# A nanobody against an HNH nuclease domain-containing protein from Bacillaceae

Target sequence: MKNFISNRTIEYNDNRIGRFIAQYGKCAITGFELGKYDWYCHHKIPYHLSKDDSYSNLIILHETIHRLVHLKDIEKISITIESLKLSKKQIQKVNELRKLCRNDLIID

Starting nanobody, numbered sequentially along the chain: QVQLQESGGGLVQAGGSLRLSCAASGSSFIFNIMGWYRQAPGKQRELVAHSLENGIRLYADSVKGRFTISRDNAKNTVYLQMNSLKPEDTAVYYCNAVLLRGLDDYDDYWGQGTQVTVSS

A model of the two together, with the target as the first chain:
């Protein structure tokens, strides 16, 4: 885990560490074990809209899931879902995050 | 050797319907993704729809609500039901199948294409 992000607030850094620990060092969506460099601390409501570094607005995601929250390209979305073997329940969780970012939902 | 064969194309009046079929032969694989692409004259090939192995179906915005993709894994066949057809839907429609071999590695398979022409 990276312990400190120098261009982020103290609140962000404290809550980032707290979230990582609360999630047992795993992705919130897939439960995959996280390495040192393959994850992000994601703002549920984007920072530029909310300025919200609170614990409740942060979630720890594997980089592939973080990318999936923002992907618009249907081909890449399809390949990502199949490569990770995401369940419909996991995709519903991704859609909750996409909605907060004002992105289109991955709808069946 | 995998081969994809499309059928069901043809000429139809605007507002009409067509159902495309694509059968895969030469393989017992269940493909991770089966789908349809189309290419109009002078345009780049574009995605129409994907059917994922877990039953999720994804569509281009231009066809949402009008087209329905489905697949029959027992027959290794994918279908595209096209309703409320518009002249803008005129294109060669290509069947596509994807077999994943790893996280970043996959094989693409393509059919020969079937012409769909929508007259006004």
């Amino acid at each position: 885990m990276k312990n400190f992000i120098s261009n982020r607030t103290i609140e962000y850094n404290d809550n980032r560490i707290g979230r990582f620990i609360a999630q047992y060092g795993k992705c919130a969506i897939t439960g995959f074990e996280l390495g040192k460099y393959d994850w992000y601390c994601h703002h549920k409501i984007p920072y530029h809209l909310s300025k919200d570094d609170s614990y409740s607005n942060l979630i720890i995601l594997h980089e592939t899931i973080h990318r999936l929250v923002h992907l618009k390209d249907i081909e890449k979305i399809s390949i990502t879902i199949e490569s990770l073997k995401l369940s419909k329940k996991q995709i519903q969780k991704v859609n909750e995050l996409r909605k907060l970012c004002r992105n289109d939902l991955i709808i069946d | 050797q995998v081969q994809l064969q499309e059928s069901g194309g043809g000429l139809v009046q605007a507002g009409g319907s067509l159902r495309l079929s694509c059968a895969a032969s030469g393989s017992s694989f269940i493909f991770n993704i089966m789908g349809w692409y189309r290419q109009a004259p002078g345009k780049q090939r574009e995605l129409v729809a994907h059917s994922l192995e877990n039953g999720i179906r994804l569509y281009a915005d231009s066809v949402k609500g009008r087209f329905t993709i489905s697949r029959d894994n027992a027959k290794n066949t994918v279908y595209l039901q096209m309703n409320s057809l518009k002249p803008e839907d005129t294109a060669v429609y290509y069947c596509n199948a994807v077999l994943l071999r790893g996280l970043d590695d996959y094989d693409d398979y393509w059919g020969q294409g079937t012409q769909v022409t929508v007259s006004s």

Every structure and every effect on binding described here comes from computation, not experiment.

## p.Ile33Leu/p.Leu52Arg/p.Gly55Tyr

This variant brings a large predicted loss, and no reliable pose emerges. In the starting nanobody, Ile33 of CDR1 and Leu52 of CDR2 both rest against target Ser78 and Glu82, while Gly55 grazes target Asp108. A long, charged arginine may fit poorly in the leucine's place, but the three effects cannot be separated.

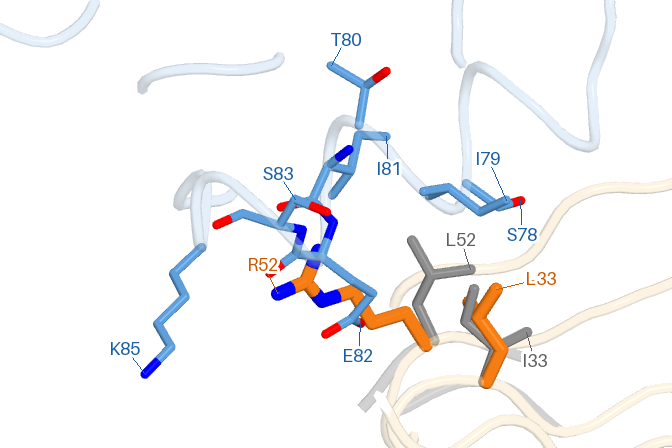
Binder edits p.Leu52Arg/p.Ile33Leu, overlaid on the earlier pose near Ser78, Ile79 and Glu82, with old side chains gray, new ones orange and target residues blue. Here and below, any dashes link polar atoms that lie close in one sampled model; a bond that most other predictions lack is treated as absent in the text.

## p.Ile56Met/p.Leu58Ser

The modelled interface deteriorates sharply, leaving the binder's placement uncertain. Both edits remove branched hydrophobic side chains from CDR2: Ile56 lies against target Lys88 and Ile91, and Leu58 against target Ile74 and Ser78. Serine is probably too small and polar to replace that cover, though the flexible methionine may also contribute.

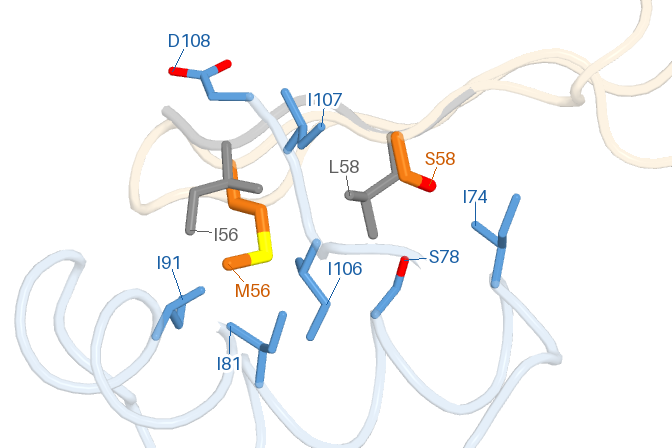
Edits p.Leu58Ser/p.Ile56Met on the earlier pose, near target Ile74, Ser78 and Ile91.

## p.Glu53Arg/p.Gly55Lys/p.Tyr59Glu

A large predicted loss follows these CDR2 edits, again without a credible complex. Binder Glu53 makes a backbone hydrogen bond to target Glu82 but also brings two negative charges together. Arginine should relieve that repulsion, and binder Gly55 and Tyr59 hardly reach the target, so the old contacts offer little explanation.

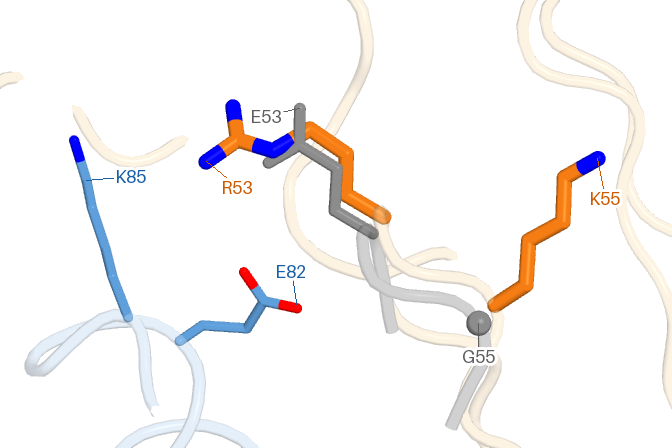
Edits p.Glu53Arg/p.Gly55Lys on the earlier pose, near target Glu82 and Lys85.

## p.Glu53Lys/p.Asn54Ser/p.Leu103Ile

The modelled interface improves, and this variant becomes the current lead. In CDR2, Lys53 removes the like-charge pairing with target Glu82, although it scarcely contacts that residue. Ser54 gives up asparagine's hydrogen bond to the target Leu86 backbone and bonds to Glu82 through both backbone and side chain. Binder Asn32 also gains a hydrogen bond to Glu82, and Ile103 in CDR3 settles against target Ser83.

Binder Ile33 and Ile56 lose some packing. Friendlier surroundings for the Glu82 carboxylate plausibly outweigh this, though no single edit can be credited.

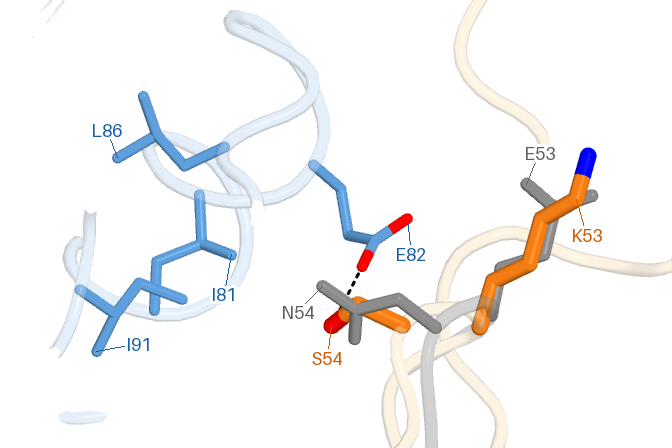
Edits p.Asn54Ser/p.Glu53Lys beside target Ile81, Glu82 and Leu86.

## p.Ile33Leu/p.Arg57Asn/p.Gly102Arg

Against the new lead, the predicted loss is large and no dependable pose is found. In that lead, Arg57 of CDR2 has no stable target contact and Gly102 of CDR3 only brushes target Ser83. Binder Ile33, however, sits on target Ser78 and Ile79. Both variants containing Leu33 have lost their pose, hinting that branching matters here, although neither isolates the edit.

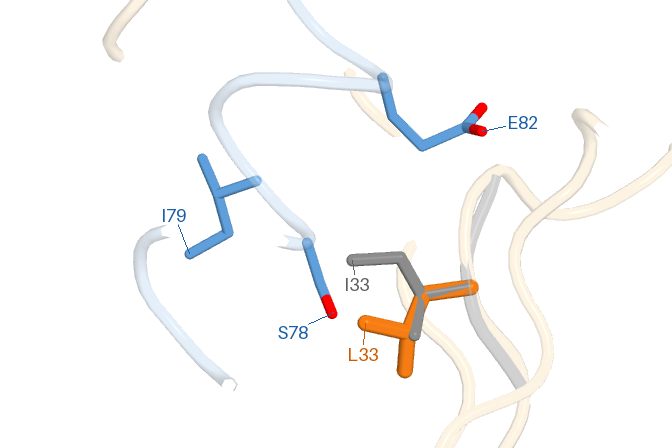
Edit p.Ile33Leu on the earlier pose, near target Ser78, Ile79 and Glu82.

## p.Val98Lys/p.Gly102Ser

These CDR3 edits give a predicted gain and are carried forward in the current lead. Val98 makes no lasting target contact, whereas the longer, positive Lys98 forms a salt bridge with target Glu75. Ser102, like the glycine before it, only skims target Ser83, making the bridge the likelier cause.

Binder Ile33, Leu47 and Ile56 regain packing on target Glu82, Glu75 and Lys88, respectively. Binder Ser54 loses its hydrogen bonds to Glu82, so those appear dispensable.

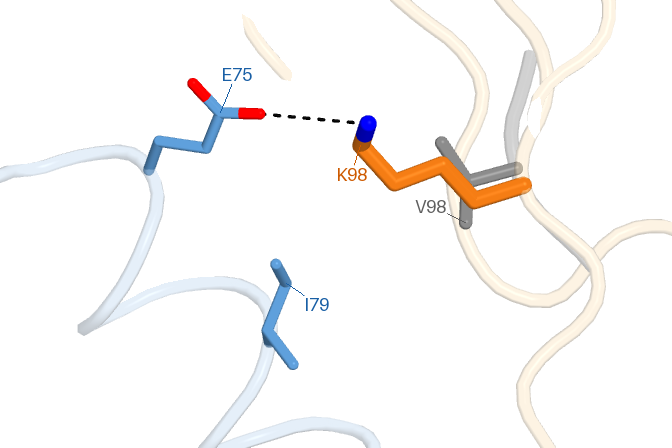
Edit p.Val98Lys beside target Glu75 and Ile79.

## p.Leu58Tyr/p.Lys98Met

Here the modelled interface deteriorates greatly. Binder Met98 packs against target Ile79 but, being neutral, cannot pair with Glu75, which also loses packing from binder Leu47 and His50. In CDR2, Tyr58 keeps leucine's contact with target Ile74 but not with Ser78. Both the lost bridge and the ring's different shape may be costly.

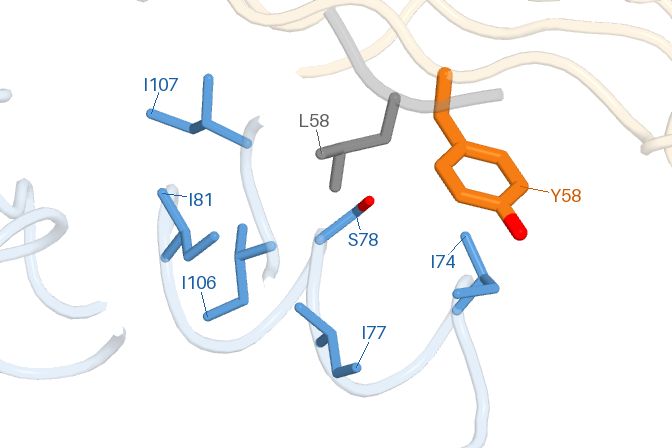
Edit p.Leu58Tyr among target Ile74, Ser78 and Ile106.

## p.Leu52Ile/p.Gly55Asn/p.Lys98Arg

The result is a large predicted loss, which the contacts do not readily explain. Binder Ile52 retains target Ser78, Ile81 and Glu82, and Arg98 keeps the Glu75 bridge. In CDR3, Ile103 takes over from Tyr106 on target Ile79. Binder Asn55 stays peripheral, but glycine permits unusual backbone angles, so its replacement might strain CDR2.

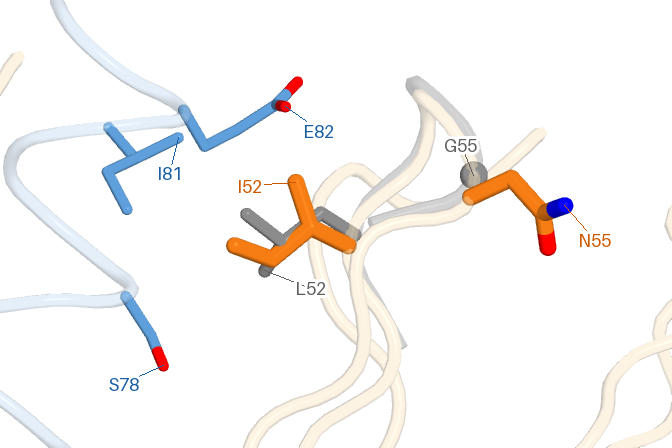
Edits p.Leu52Ile/p.Gly55Asn near target Ser78, Ile81 and Glu82.

## p.Gly55Asn/p.Leu58Thr/p.Leu100Trp

The modelled interface deteriorates markedly. In CDR3, Trp100 preserves leucine's packing on target Ile79, Glu82 and Ser83 and adds a hydrogen bond to Ser83. In CDR2, Thr58 bonds to target Ser78 but no longer covers Ile74, while Asn55 makes no steady contact. Binder Lys98 also loses its Glu75 bridge. The new hydrogen bonds seem insufficient compensation.

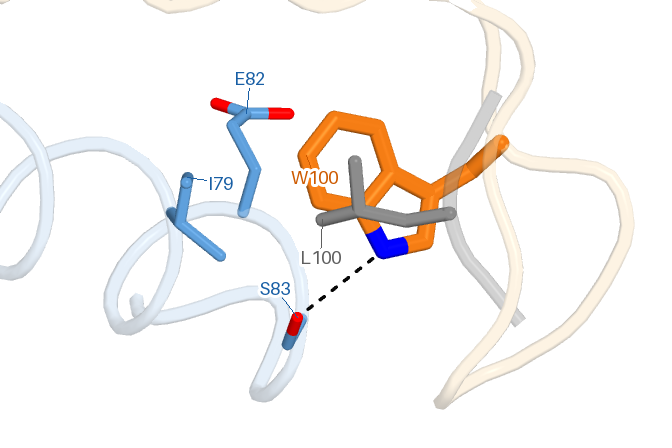
Edit p.Leu100Trp beside target Ile79, Glu82 and Ser83.

## p.Ser54Tyr/p.Leu58Gln/p.Tyr59Val

For this CDR2 variant, the predicted loss is large. Binder positions 54 and 59 are marginal contacts before and after. Gln58 still meets target Ile74 and bonds to the Ile107 backbone, but leaves Ser78. A polar amide may suit this largely hydrophobic patch less well than leucine does.

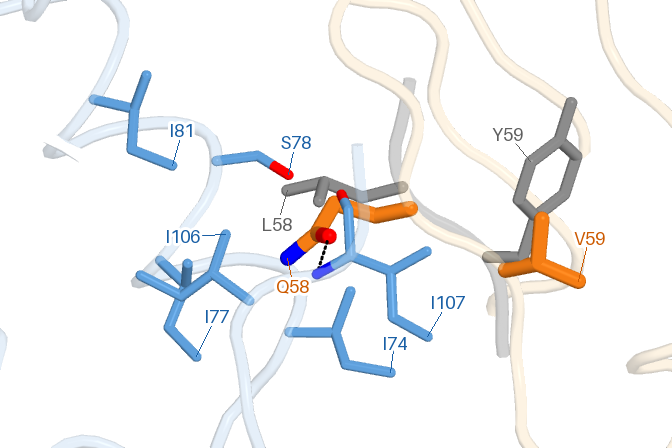
Edits p.Leu58Gln/p.Tyr59Val near target Ile74, Ser78 and Ile107.

## p.His50Leu/p.Tyr59Val/p.Leu100Tyr

A steep deterioration of the modelled interface results. His50 in CDR2 packs against target Glu75 and Ser78 and hydrogen-bonds to the latter; leucine cannot make that bond and is left nearly out of contact. Binder Val59 remains peripheral, Tyr100 drops leucine's contact with target Glu82, and the Lys98 bridge to target Glu75 disappears. Weakening around Glu75 and Ser78 is a plausible cause.

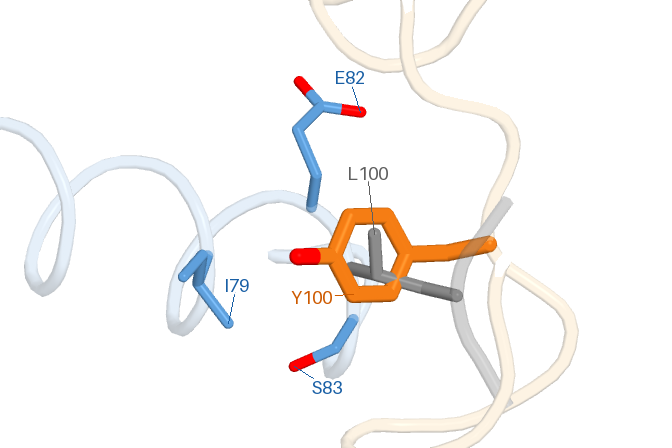
Edit p.Leu100Tyr beside target Ile79, Glu82 and Ser83.

## p.Leu100Phe/p.Ser102Pro

The modelled interface is essentially unchanged, and the current lead stands. In CDR3, Phe100 covers the same target residues as leucine: Ile79, Glu82 and Ser83. Pro102 gives up only a glancing contact with Ser83. Position 100 apparently accommodates a nonpolar ring as well as an aliphatic chain.

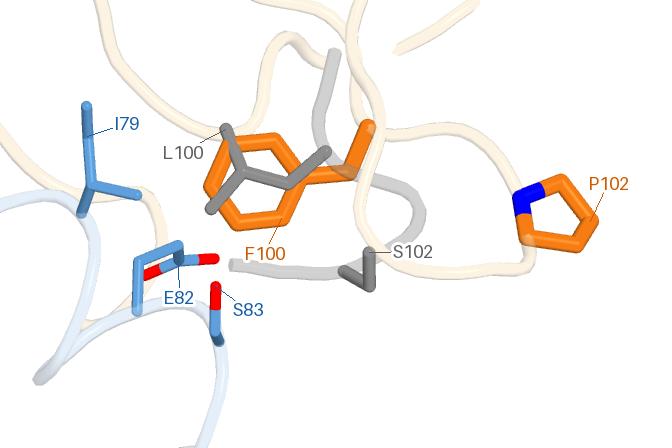
Edits p.Leu100Phe/p.Ser102Pro near target Ile79, Glu82 and Ser83.

## p.Lys53His/p.Arg57His/p.Leu100Asn

This combination produces a predicted loss. Polar Asn100 abandons the CDR3 packing on target Ile79, Glu82 and Ser83. In the current lead, binder Arg57 forms a salt bridge and a backbone hydrogen bond with target Asp108; the shorter, mostly neutral histidine keeps neither. Either change could account for the result, while binder His53 stays as marginal as lysine.

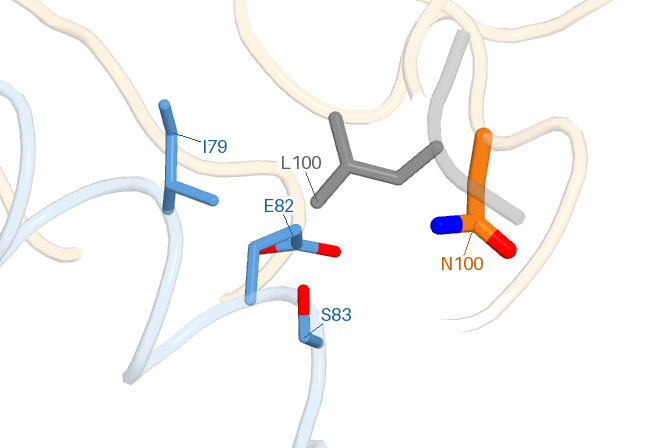
Edit p.Leu100Asn near target Ile79, Glu82 and Ser83.

## p.Asn32Ile/p.Ser54Tyr/p.Gly55Pro

The modelled interface deteriorates severely. In CDR1, Ile32 still rests on target Glu82 but lacks asparagine's hydrogen-bond donor. Binder Tyr54 and Pro55 make no consistent target contact, and Ile33 and Ile56 lose packing on target Ser78 and Lys88. The missing bond may matter, as may a rigid proline replacing glycine in CDR2.

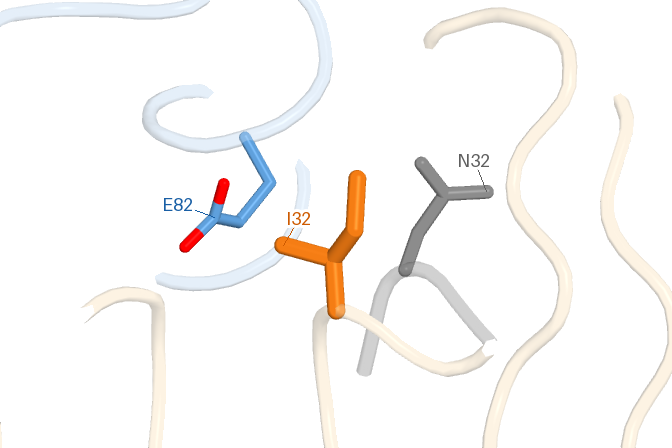
Edit p.Asn32Ile beside target Glu82.

## p.Ile33Phe/p.Gly55Asp

The predicted loss is large, with no trustworthy pose. Binder Ile33 lies against helical target residues Ser78, Ile79 and Glu82, where phenylalanine may be too bulky. Binder Asp55 both removes the glycine and could bring negative charge near target Asp108. Without a reliable structure, these explanations remain tentative.

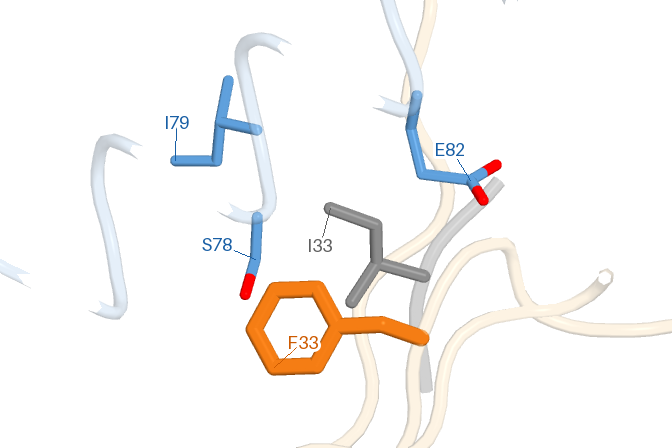
Edit p.Ile33Phe near target Ser78, Ile79 and Glu82.

## p.Leu52Lys/p.Lys53Gln/p.Tyr59Ala

These CDR2 edits incur a large predicted loss. Lys52 hydrogen-bonds to target Ser78 and forms a salt bridge with Asp108, but gives up leucine's packing on Ile81. Binder Gln53 and Ala59 lose their faint contacts. The pose shifts, and binder Asn32, Ile33 and Leu47 let go of interactions with target Glu82, Ser78 and Ile74, respectively. The new polar contacts seem to come at the expense of the wider fit.

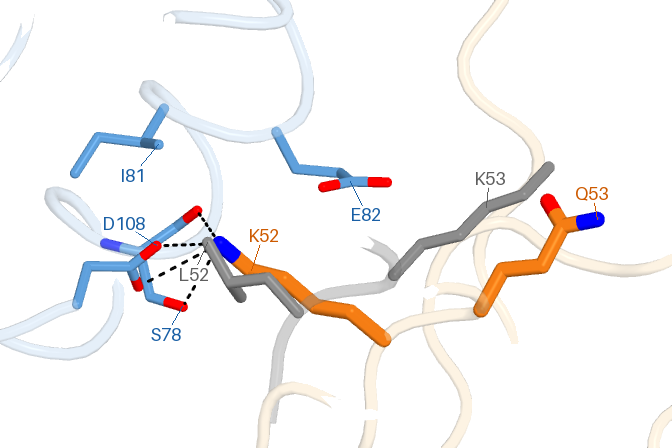
Edits p.Leu52Lys/p.Lys53Gln near target Ser78, Ile81, Glu82 and Asp108.

## p.Leu52Tyr/p.Leu58Glu

The modelled interface deteriorates drastically, and no convincing pose remains. The two CDR2 leucines share target Ser78 and cover Ile81 and Ile74 between them. Tyrosine may crowd the first site, while glutamate would put a charge against hydrophobic surface at the second.

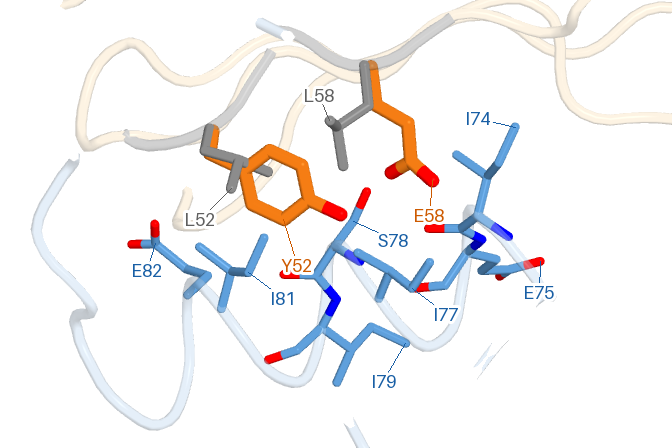
Edits p.Leu52Tyr/p.Leu58Glu on the earlier pose, near target Ile74, Ser78 and Ile81.

## The resulting design

The best design carries p.Glu53Lys/p.Asn54Ser/p.Val98Lys/p.Gly102Ser/p.Leu103Ile. It shows a large predicted gain over the starting nanobody, with moderate confidence in the modelled interface.

Final sequence: QVQLQESGGGLVQAGGSLRLSCAASGSSFIFNIMGWYRQAPGKQRELVAHSLKSGIRLYADSVKGRFTISRDNAKNTVYLQMNSLKPEDTAVYYCNAKLLRSIDDYDDYWGQGTQVTVSS

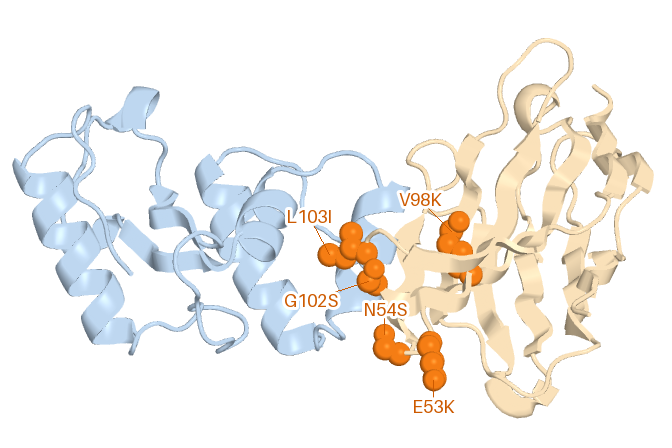
The final complex, with the target pale blue, the binder pale orange and side chains that differ from the start as orange spheres.

## What this target wants from a binder

The predictions favor hydrophobic cover along the target's helical stretch from Ile74 to Ser83. Binder Ile33, Leu47, Leu52, Leu58, Leu100 and Tyr106 supply it, with Ile56 reaching target Ile91 and Ile103 meeting Thr64 and Thr80 in the final model. Position 100 accepts leucine or phenylalanine.

They also favor partners for the polar groups. Binder Lys98 and framework Tyr37 serve target Glu75, His50 bonds to Ser78, Asn32 bonds to Glu82, and Arg57 pairs with Asp108. Negative charge at binder position 53, beside Glu82, appears best avoided.

Every variant that replaces binder Ile33, Leu52, Gly55 or Leu58 shows a large predicted loss, although none of these edits appears alone. The predictions therefore favor keeping those residues, and caution against trading fitted hydrophobic packing for an extra hydrogen bond or salt bridge.